Client: How does a small helical binder cover nonpolar patches that lie among charged side chains and exposed backbone? That is the problem at this site on phosphoribosylformylglycinamidine synthase from Poribacteria bacterium.

The target sequence is: MKWKIEVSYKPETPDAIGQGILQDIADLGLTGVESVHTVQIYWIEGDINSHTIERIGAELLADPVTQNYVYSRSDNHTPKQGDGSVWTIEVRLKPGVTDAVGDSVLKGLRDMGVPDVQTAQTGQKYRIHGDLDQPKLEMIAQQLLANDVIQIFEIWQG

The starting minibinder, 65 residues long, is: SIPKMRELIQMFVKLQIAAYSPKPGKEEEIRELKAEFRRYAEEGGLMGDAAREVLRVFEEALAAR

Predicted starting complex, target first:
């Protein structure tokens, strides 16, 4: 059974990583970008019910003061066109690349008494608002967000 | 403790994002984050083990082609 947990900052908390990326986009000479928000993704595989996933999100992964989390059971990786003003870039490690953050999550799960999690993998989602198109998003991903030696990315609207 | 492990995981995320970015000029940010992690890497136990693994994997991943 595979679970996804997504962690992001609350609206009232500045997303320093997203703000830095927004500045980097402007430094590339790209216009039309209004904001960038980061989402940390955790894919957790094991015999785990929703109550345990809520414990993992609330206790280990999201800061209760500054962050929110959401979770889902199915891994839907089919990009769909959505709201035309919002673009998503999702960055993942290539197969075979060690996920040290994921390994640290597994250590934390043992410490909190959550048994029999088989894998923990991580990635980042970047939600980018503005008047943008596919070529601009590909430039942002290739030059700022994803190292093509060890990472892959996927782009969609919504 | 769980709150300390949560803090460490979030610092690892920041280091990974900075270190893996293809943008040039991140060297000072990476150096500062690594210095923070070295304090954890000198601790014994689970947190020290985690910090040492992250630093090792970071070096290996950037060297791999």
């Amino acid at each position: 059974m595979k679970w996804k947990i997504e962690v992001s900052y609350k609206p009232e908390t500045p997303d320093a990583i997203g703000q830095g990326i927004l500045q980097d986009i402007a430094d590339l000479g790209l216009t039309g970008v209004e904001s960038v928000h980061t989402v940390q993704i955790y894919w957790i595989e094991g015999d785990i019910n929703s109550h345990t996933i809520e414990r993992i999100g609330a206790e280990l992964l999201a800061d209760p003061v500054t962050q929110n989390y959401v979770y889902s059971r199915s891994d839907n990786h089919t990009p769909k066109q959505g709201d035309g003003s919002v673009w998503t870039i999702e960055v993942r490690l290539k197969p075979g690349v060690t996920d040290a953050v994921g390994d640290s999550v597994l250590k934390g799960l043992r410490d909190m008494g959550v048994p029999d999690v088989q894998t923990a993998q991580t990635g980042q989602k970047y939600r980018i608002h503005g008047d943008l198109d596919q070529p601009k998003l590909e430039m942002i991903a290739q030059q700022l967000l994803a190292n093509d030696v060890i990472q892959i990315f996927e782009i969609w609207q919504g | 403790s769980i709150p300390k492990m949560r803090e460490l995981i979030q610092m690892f995320v920041k280091l990974q994002i900075a270190a893996y970015s293809p943008k040039p000029g991140k060297e000072e940010e990476i150096r500062e984050l690594k210095a923070e992690f070295r304090r954890y890497a000198e601790e014994g136990g689970l947190m020290g083990d985690a910090a040492r693994e992250v630093l090792r994997v970071f070096e290996e991943a950037l060297a791999a082609r």

Consultant: Its first helix lies across the site, with the following loop and the third helix touching alongside. Every structure and binding outcome here is a prediction, with no measurement behind it. I mark the target's residues as such; all others are the binder's.

Client: Tell me whether the K26L variant is predicted to gain or lose affinity.

Consultant: Neither; predicted affinity is about unchanged. K26, in helix 2, forms a salt bridge with target D24, whereas leucine has no lasting contact. The bridge seems to add little, and the start remains the running best.

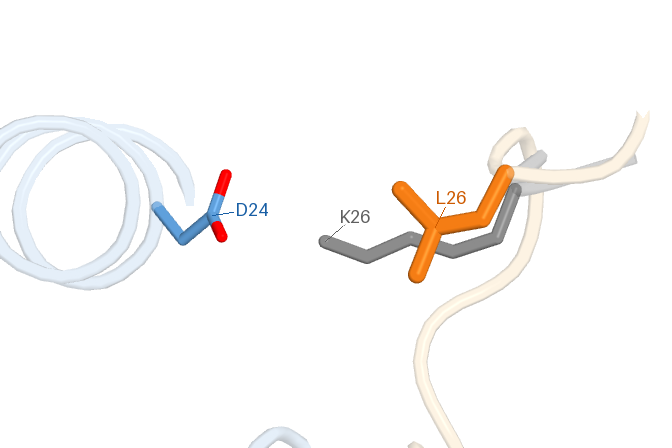
K26L beside target D24, with the old side chain gray, the new one orange and the target residue blue. These views use one predicted model apiece and draw its polar contacts as dashes; the description keeps to bonds found in a majority of the models.

Client: Is G44N a gain-of-affinity swap in the predictions?

Consultant: Yes, predicted affinity improves greatly, and this becomes the running best. Neither residue at this helix 2 position keeps contact with the target. Elsewhere, M5 gains target S104 and F12 gains target V101, but E53 loses its salt bridge to target K107 and E7 nears the like charge of target D63. These shifts don't explain the gain. Replacing flexible glycine may steady the binder's fold.

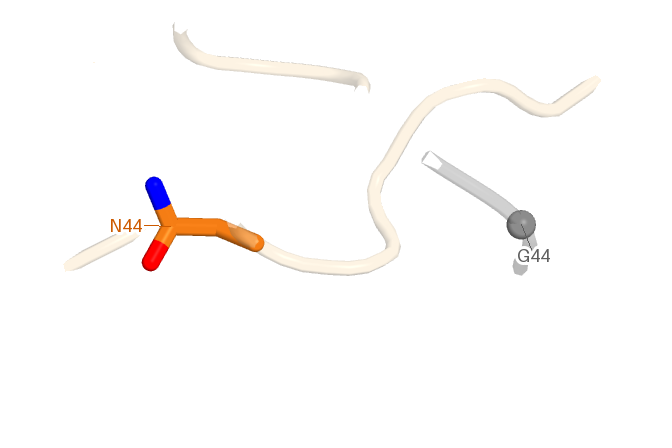
G44N, with the old binder laid onto the new pose and no target residue near enough to draw.

Client: Do F12A, Q16T and K34L together reduce the binder's modelled affinity?

Consultant: No, they raise it in the model, and all three join G44N in the running best. In helix 1, F12 lies against target A100, V101 and S104, and Q16 against target V101; their smaller replacements only graze the surface. Position 34, in helix 2, stays off the target. M5 gains target K107, and E53 gains target T98 and A100. Less bulk may let the helices settle differently, but no single swap can take the credit.

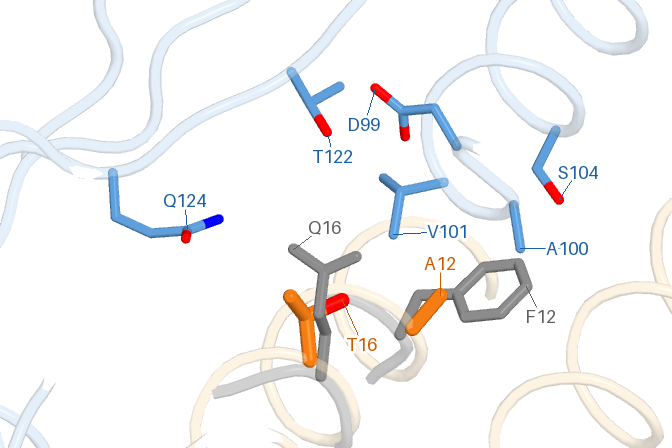
F12A and Q16T near target A100, V101, S104 and Q124.

Client: What's E53N likely to do to binding?

Consultant: Likely nothing, by the prediction, so it isn't kept. E53, in helix 3, touches target T98 and A100 and sits near the like charge of target D103. Asparagine hydrogen-bonds to that aspartate but gives up the other contacts, perhaps an even trade.

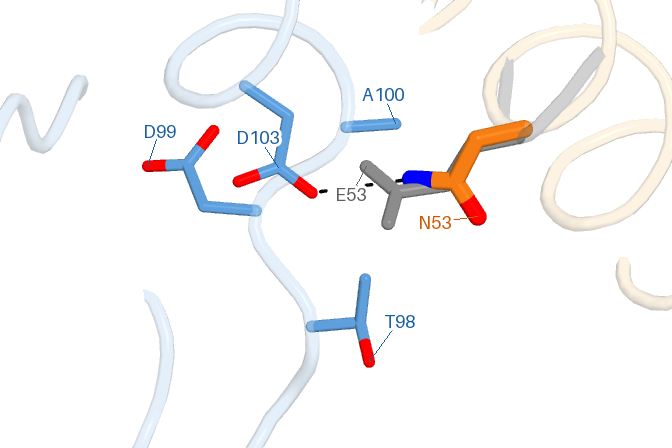
E53N with target T98, A100 and D103.

Client: Tell me whether a trial of K14E, K23A and E28K gains or loses computed affinity.

Consultant: Neither; computed affinity holds, as does the running best. In the loop, A23 loses lysine's salt bridge to target D24 and its contact with target L144, but keeps the backbone hydrogen bond to target Q143. K26 now pairs with target D24, possibly compensating. Position 14 still only brushes target I17, and position 28 stays clear.

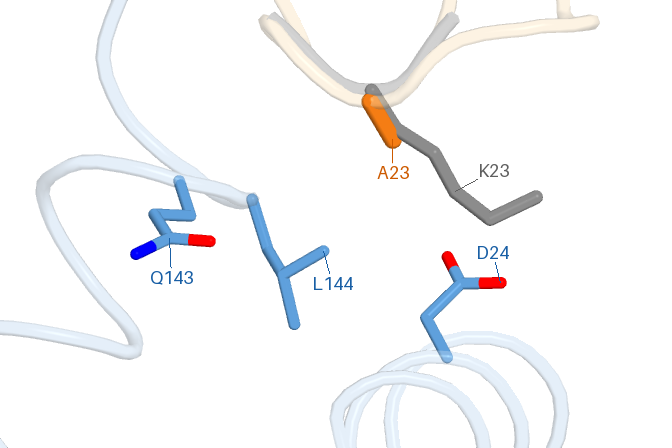
K23A with target D24, Q143 and L144.

Client: Is R6A expected to be a gain-of-affinity swap?

Consultant: No, expected affinity is much the same, and R6 stays. This helix 1 arginine hydrogen-bonds to the backbone of target E59 and lies along target L60, L61 and D63. Alanine keeps only target L60, which I2 and M5 no longer reach. The contacts don't explain why this costs so little.

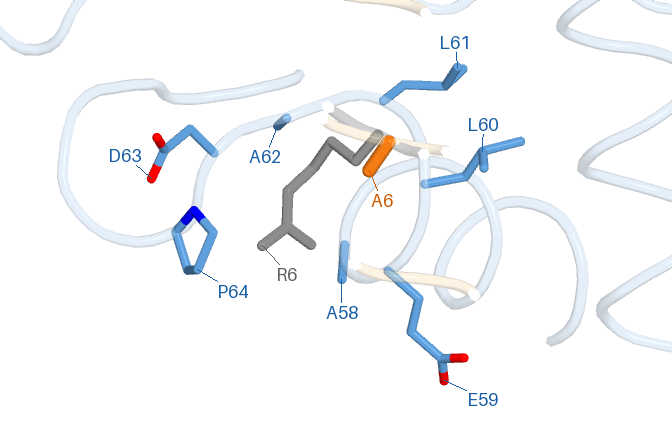
R6A with target E59, L60, L61 and D63.

Client: Does P22R reduce predicted affinity?

Consultant: No, it leaves the prediction about as is, and proline stays. P22 nestles against target residues Q143 through A146. Arginine loses target L145 but adds a backbone hydrogen bond to target L144 and a salt bridge to target D148. Its neighbours Y20 and S21 lose their hydrogen bonds to the target backbone, so the loop seems to exchange one grip for another.

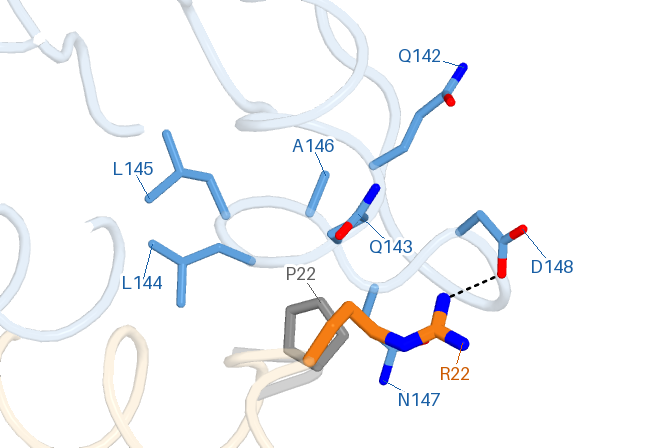
P22R with target Q143, L144, A146, N147 and D148.

Client: What's L46F likely to do to binding?

Consultant: Likely nothing, according to the model, so leucine stays. This loop residue only skims target K107, and phenylalanine finds no steady partner, although M5 gains target G108. The ring apparently has nothing on the target to cover.

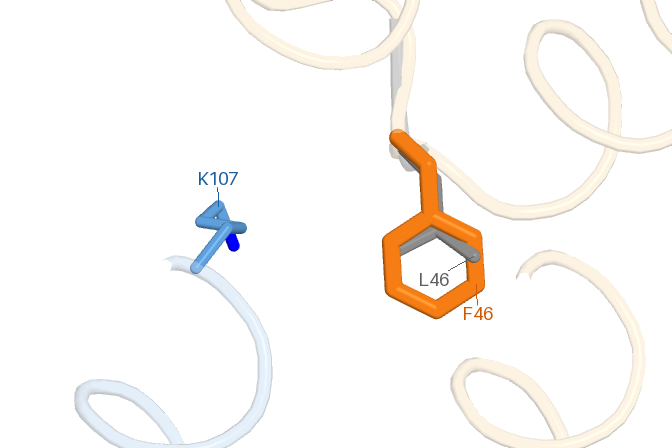
L46F near target K107.

Client: Tell me whether V13N, K14Q and P22R together gain or lose modelled affinity.

Consultant: Neither; modelled affinity is about level, and none is carried forward. In helix 1, N13 keeps valine's contact with target Q40 and adds a hydrogen bond to target Y42, while Q14 remains peripheral. R22 again bonds to the backbone of target L144 as Y20 and S21 lose their hydrogen bonds. Gains and losses may cancel.

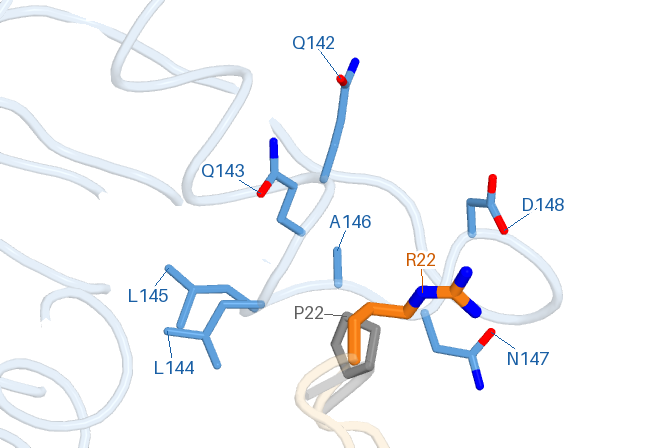
P22R, from the combined trial, with target Q143, L144, A146 and N147.

Client: Is K23Q a predicted gain-of-affinity swap?

Consultant: No, predicted affinity is essentially unchanged, and lysine stays. Glutamine replaces the salt bridge to target D24 with a hydrogen bond and preserves the contacts with target Q143 and L144. K26 again pairs with the aspartate, so a charge at position 23 looks optional.

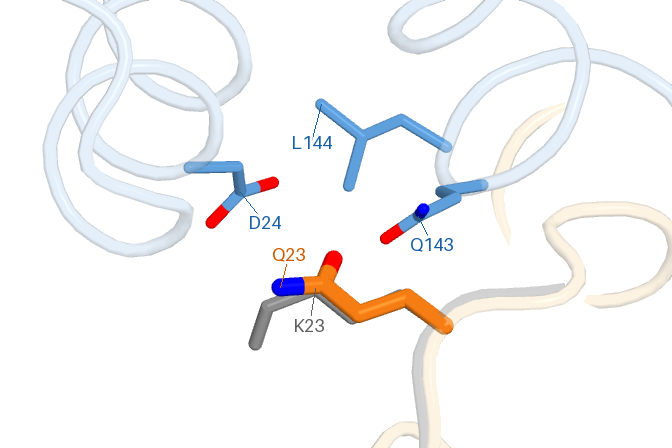
K23Q with target D24, Q143 and L144.

Client: Do T16L, P22Q and V57F reduce computed affinity?

Consultant: No, computed affinity stays about where it is, as does the running best. L16 meets target V101 more fully, and F57, in helix 3, reaches target T98 as well as A100. Q22 behaves much like arginine, gaining a backbone bond to target L144 while Y20 and S21 lose theirs. The added nonpolar bulk brings no net benefit in this combination.

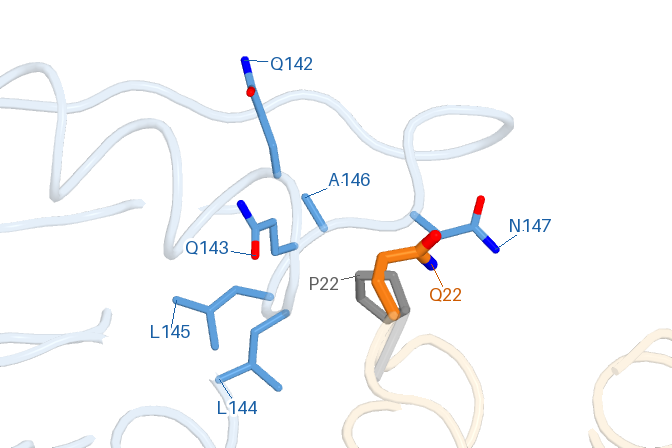
P22Q with target Q143, L144, A146 and N147.

Client: What's Y20L likely to do to binding?

Consultant: Likely nothing, on this prediction, and tyrosine stays. At the end of helix 1, Y20 rests against target L93, I150 and Q151. Leucine loses target L93 but keeps the others, along with the backbone hydrogen bond to target N147. An aromatic ring appears dispensable.

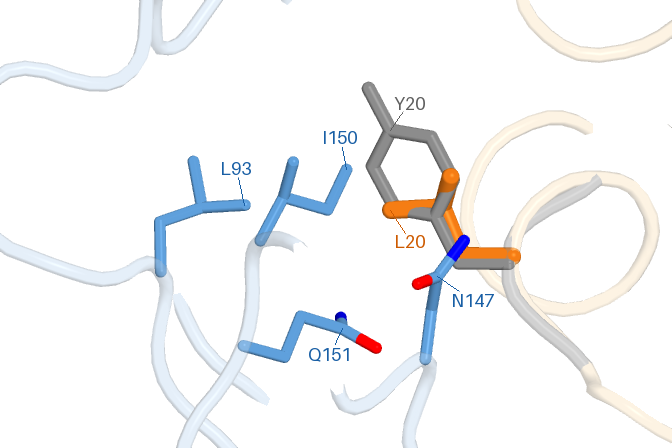
Y20L with target L93, N147, I150 and Q151.

Client: Tell me whether the variant with I9N, V13W and Y20I gains or loses predicted affinity.

Consultant: It loses a great deal of predicted affinity, so the running best stands. I9, in helix 1, fits against target L60, S104 and V105, which asparagine hardly reaches. Bulky W13 spreads beyond target Q40 to target V39 and Q124. I20 keeps only target Q151, losing even the backbone bond to target N147, and M5 loses target L60 and S104. A polar amide on a largely nonpolar patch is a plausible cause, but so are crowding by tryptophan and isoleucine's branching near the backbone. This trial can't separate them.

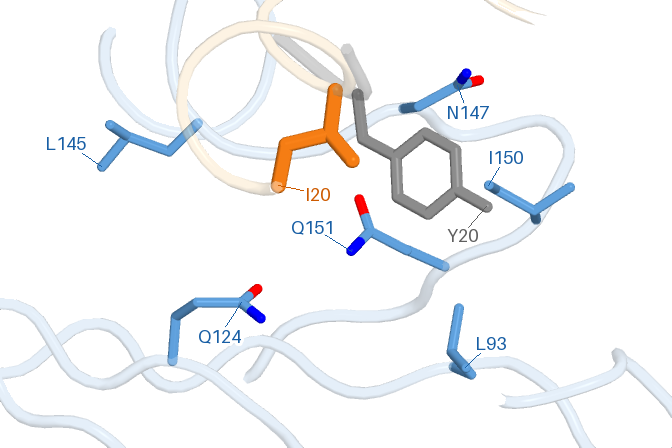
Y20I with target L93, N147, I150 and Q151.

Client: Are K14I, Y20F and A50E a gain-of-affinity combination in the model?

Consultant: No, modelled affinity is about the same, and none is kept. F20 retains tyrosine's contacts, suggesting the hydroxyl matters little, and I14 still just grazes target I17. In helix 3, E50 keeps alanine's contact with target K107, reaches target S104 and forms a salt bridge with target R110. Such a bridge may barely repay the cost of displacing water.

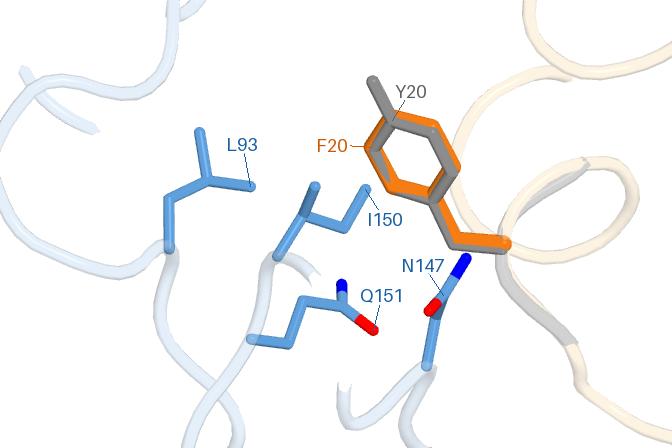
Y20F with target L93, N147, I150 and Q151.

Client: Does M5R reduce expected affinity?

Consultant: No, expected affinity hardly moves, and methionine stays. M5, in helix 1, lies against target L60, S104 and K107. Arginine touches target L60 and G108 and pairs with target D111, but brings its positive charge near target K107. Attraction and repulsion may balance.

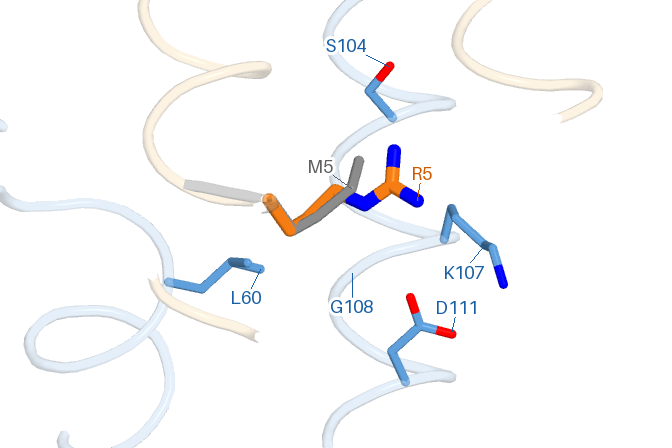
M5R with target L60, S104, K107, G108 and D111.

Client: What's I2M likely to do to binding?

Consultant: Likely nothing, as computed, so isoleucine stays. At the start of helix 1, I2 spans target E59 and L60 on one side and target D111 and M112 on the other. Methionine holds only the latter side, which seems sufficient.

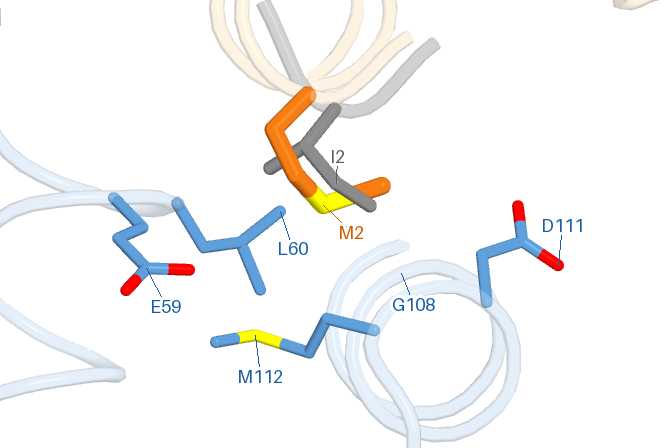
I2M with target E59, L60, D111 and M112.

Client: Tell me whether I2T, K14E and E53Q together gain or lose predicted affinity.

Consultant: Neither; the prediction is about level, and the running best holds. T2 keeps only target E59 and L60, the reverse of methionine, so spanning both sides seems unnecessary. E14 stays marginal. Q53 loses target T98 but turns the like-charge encounter with target D103 into a hydrogen bond, much as asparagine does.

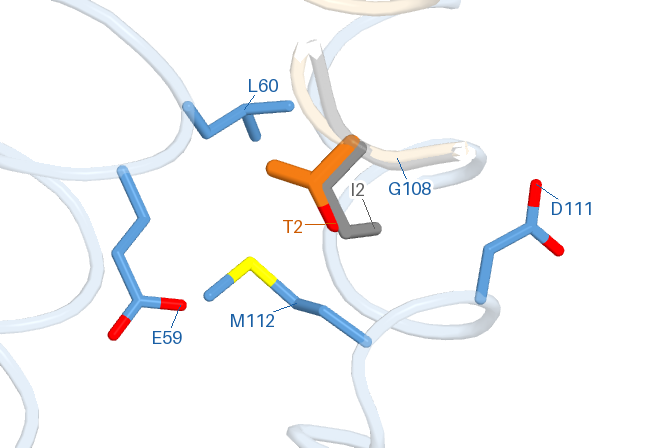
I2T with target E59, L60, D111 and M112.

Client: Is Q10F a gain-of-affinity swap, as modelled?

Consultant: No, modelled affinity is about unchanged, and glutamine stays. Q10, in helix 1, hydrogen-bonds to target Q67 and the backbone of target L61. Phenylalanine can't, and leans on target I17 instead, while K23 and K26 gain salt bridges to target D27 and D24, respectively. These contacts may offset the lost bonds.

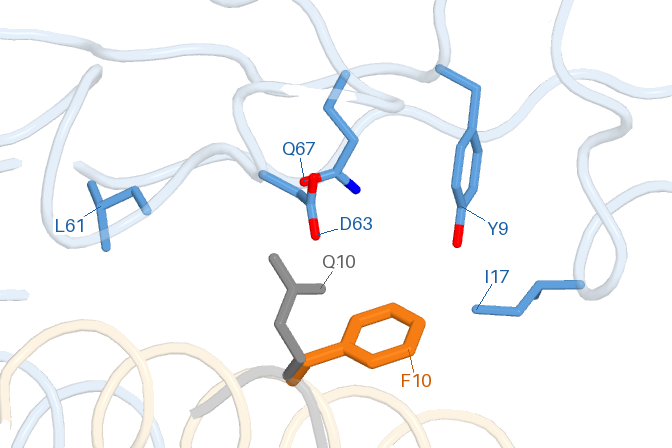
Q10F with target I17, L61 and Q67.

Client: Which design ranks highest overall?

Consultant: The one carrying G44N, F12A, Q16T and K34L. It is predicted to bind far better than the start, with a confidently modelled interface.

Its sequence is: SIPKMRELIQMAVKLTIAAYSPKPGKEEEIRELLAEFRRYAEENGLMGDAAREVLRVFEEALAAR

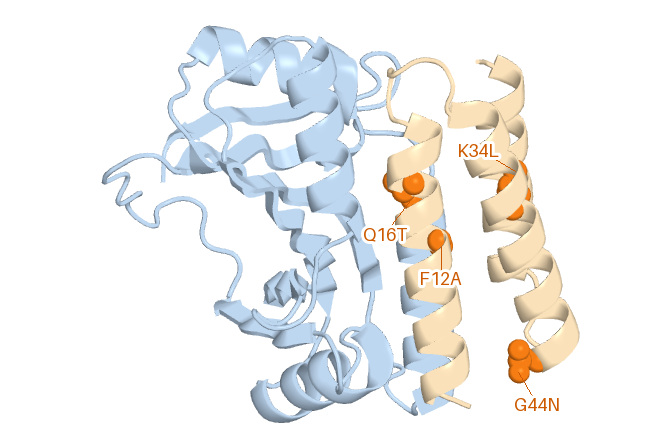
The final complex, with the target pale blue, the binder pale orange and side chains that differ from the start as orange spheres.

Client: What does this target want from a binder?

Consultant: The predictions favor an interface carried by helix 1. Nonpolar I2, M5 and I9 gather around target L60, V13 meets target Q40, and the binder's I17 meets target I17 and Q124. R6 and Q10 add hydrogen bonds, though each is replaceable. Position 20 accepts tyrosine, phenylalanine or leucine, all of which cover target I150 and keep the backbone bond to target N147. The loop from S21 to K23 bonds to the target backbone, while V54 and V57 cover target A100.

They also favor asparagine over glycine at position 44, away from the interface, and, as a set, small residues at 12 and 16 with leucine at 34. Extra salt bridges bring no clear predicted gain. The combination to avoid is a polar residue at 9, tryptophan at 13 and isoleucine at 20; since the blame can't be divided, the cautious choice keeps 9 nonpolar, 13 compact and 20 aromatic or leucine.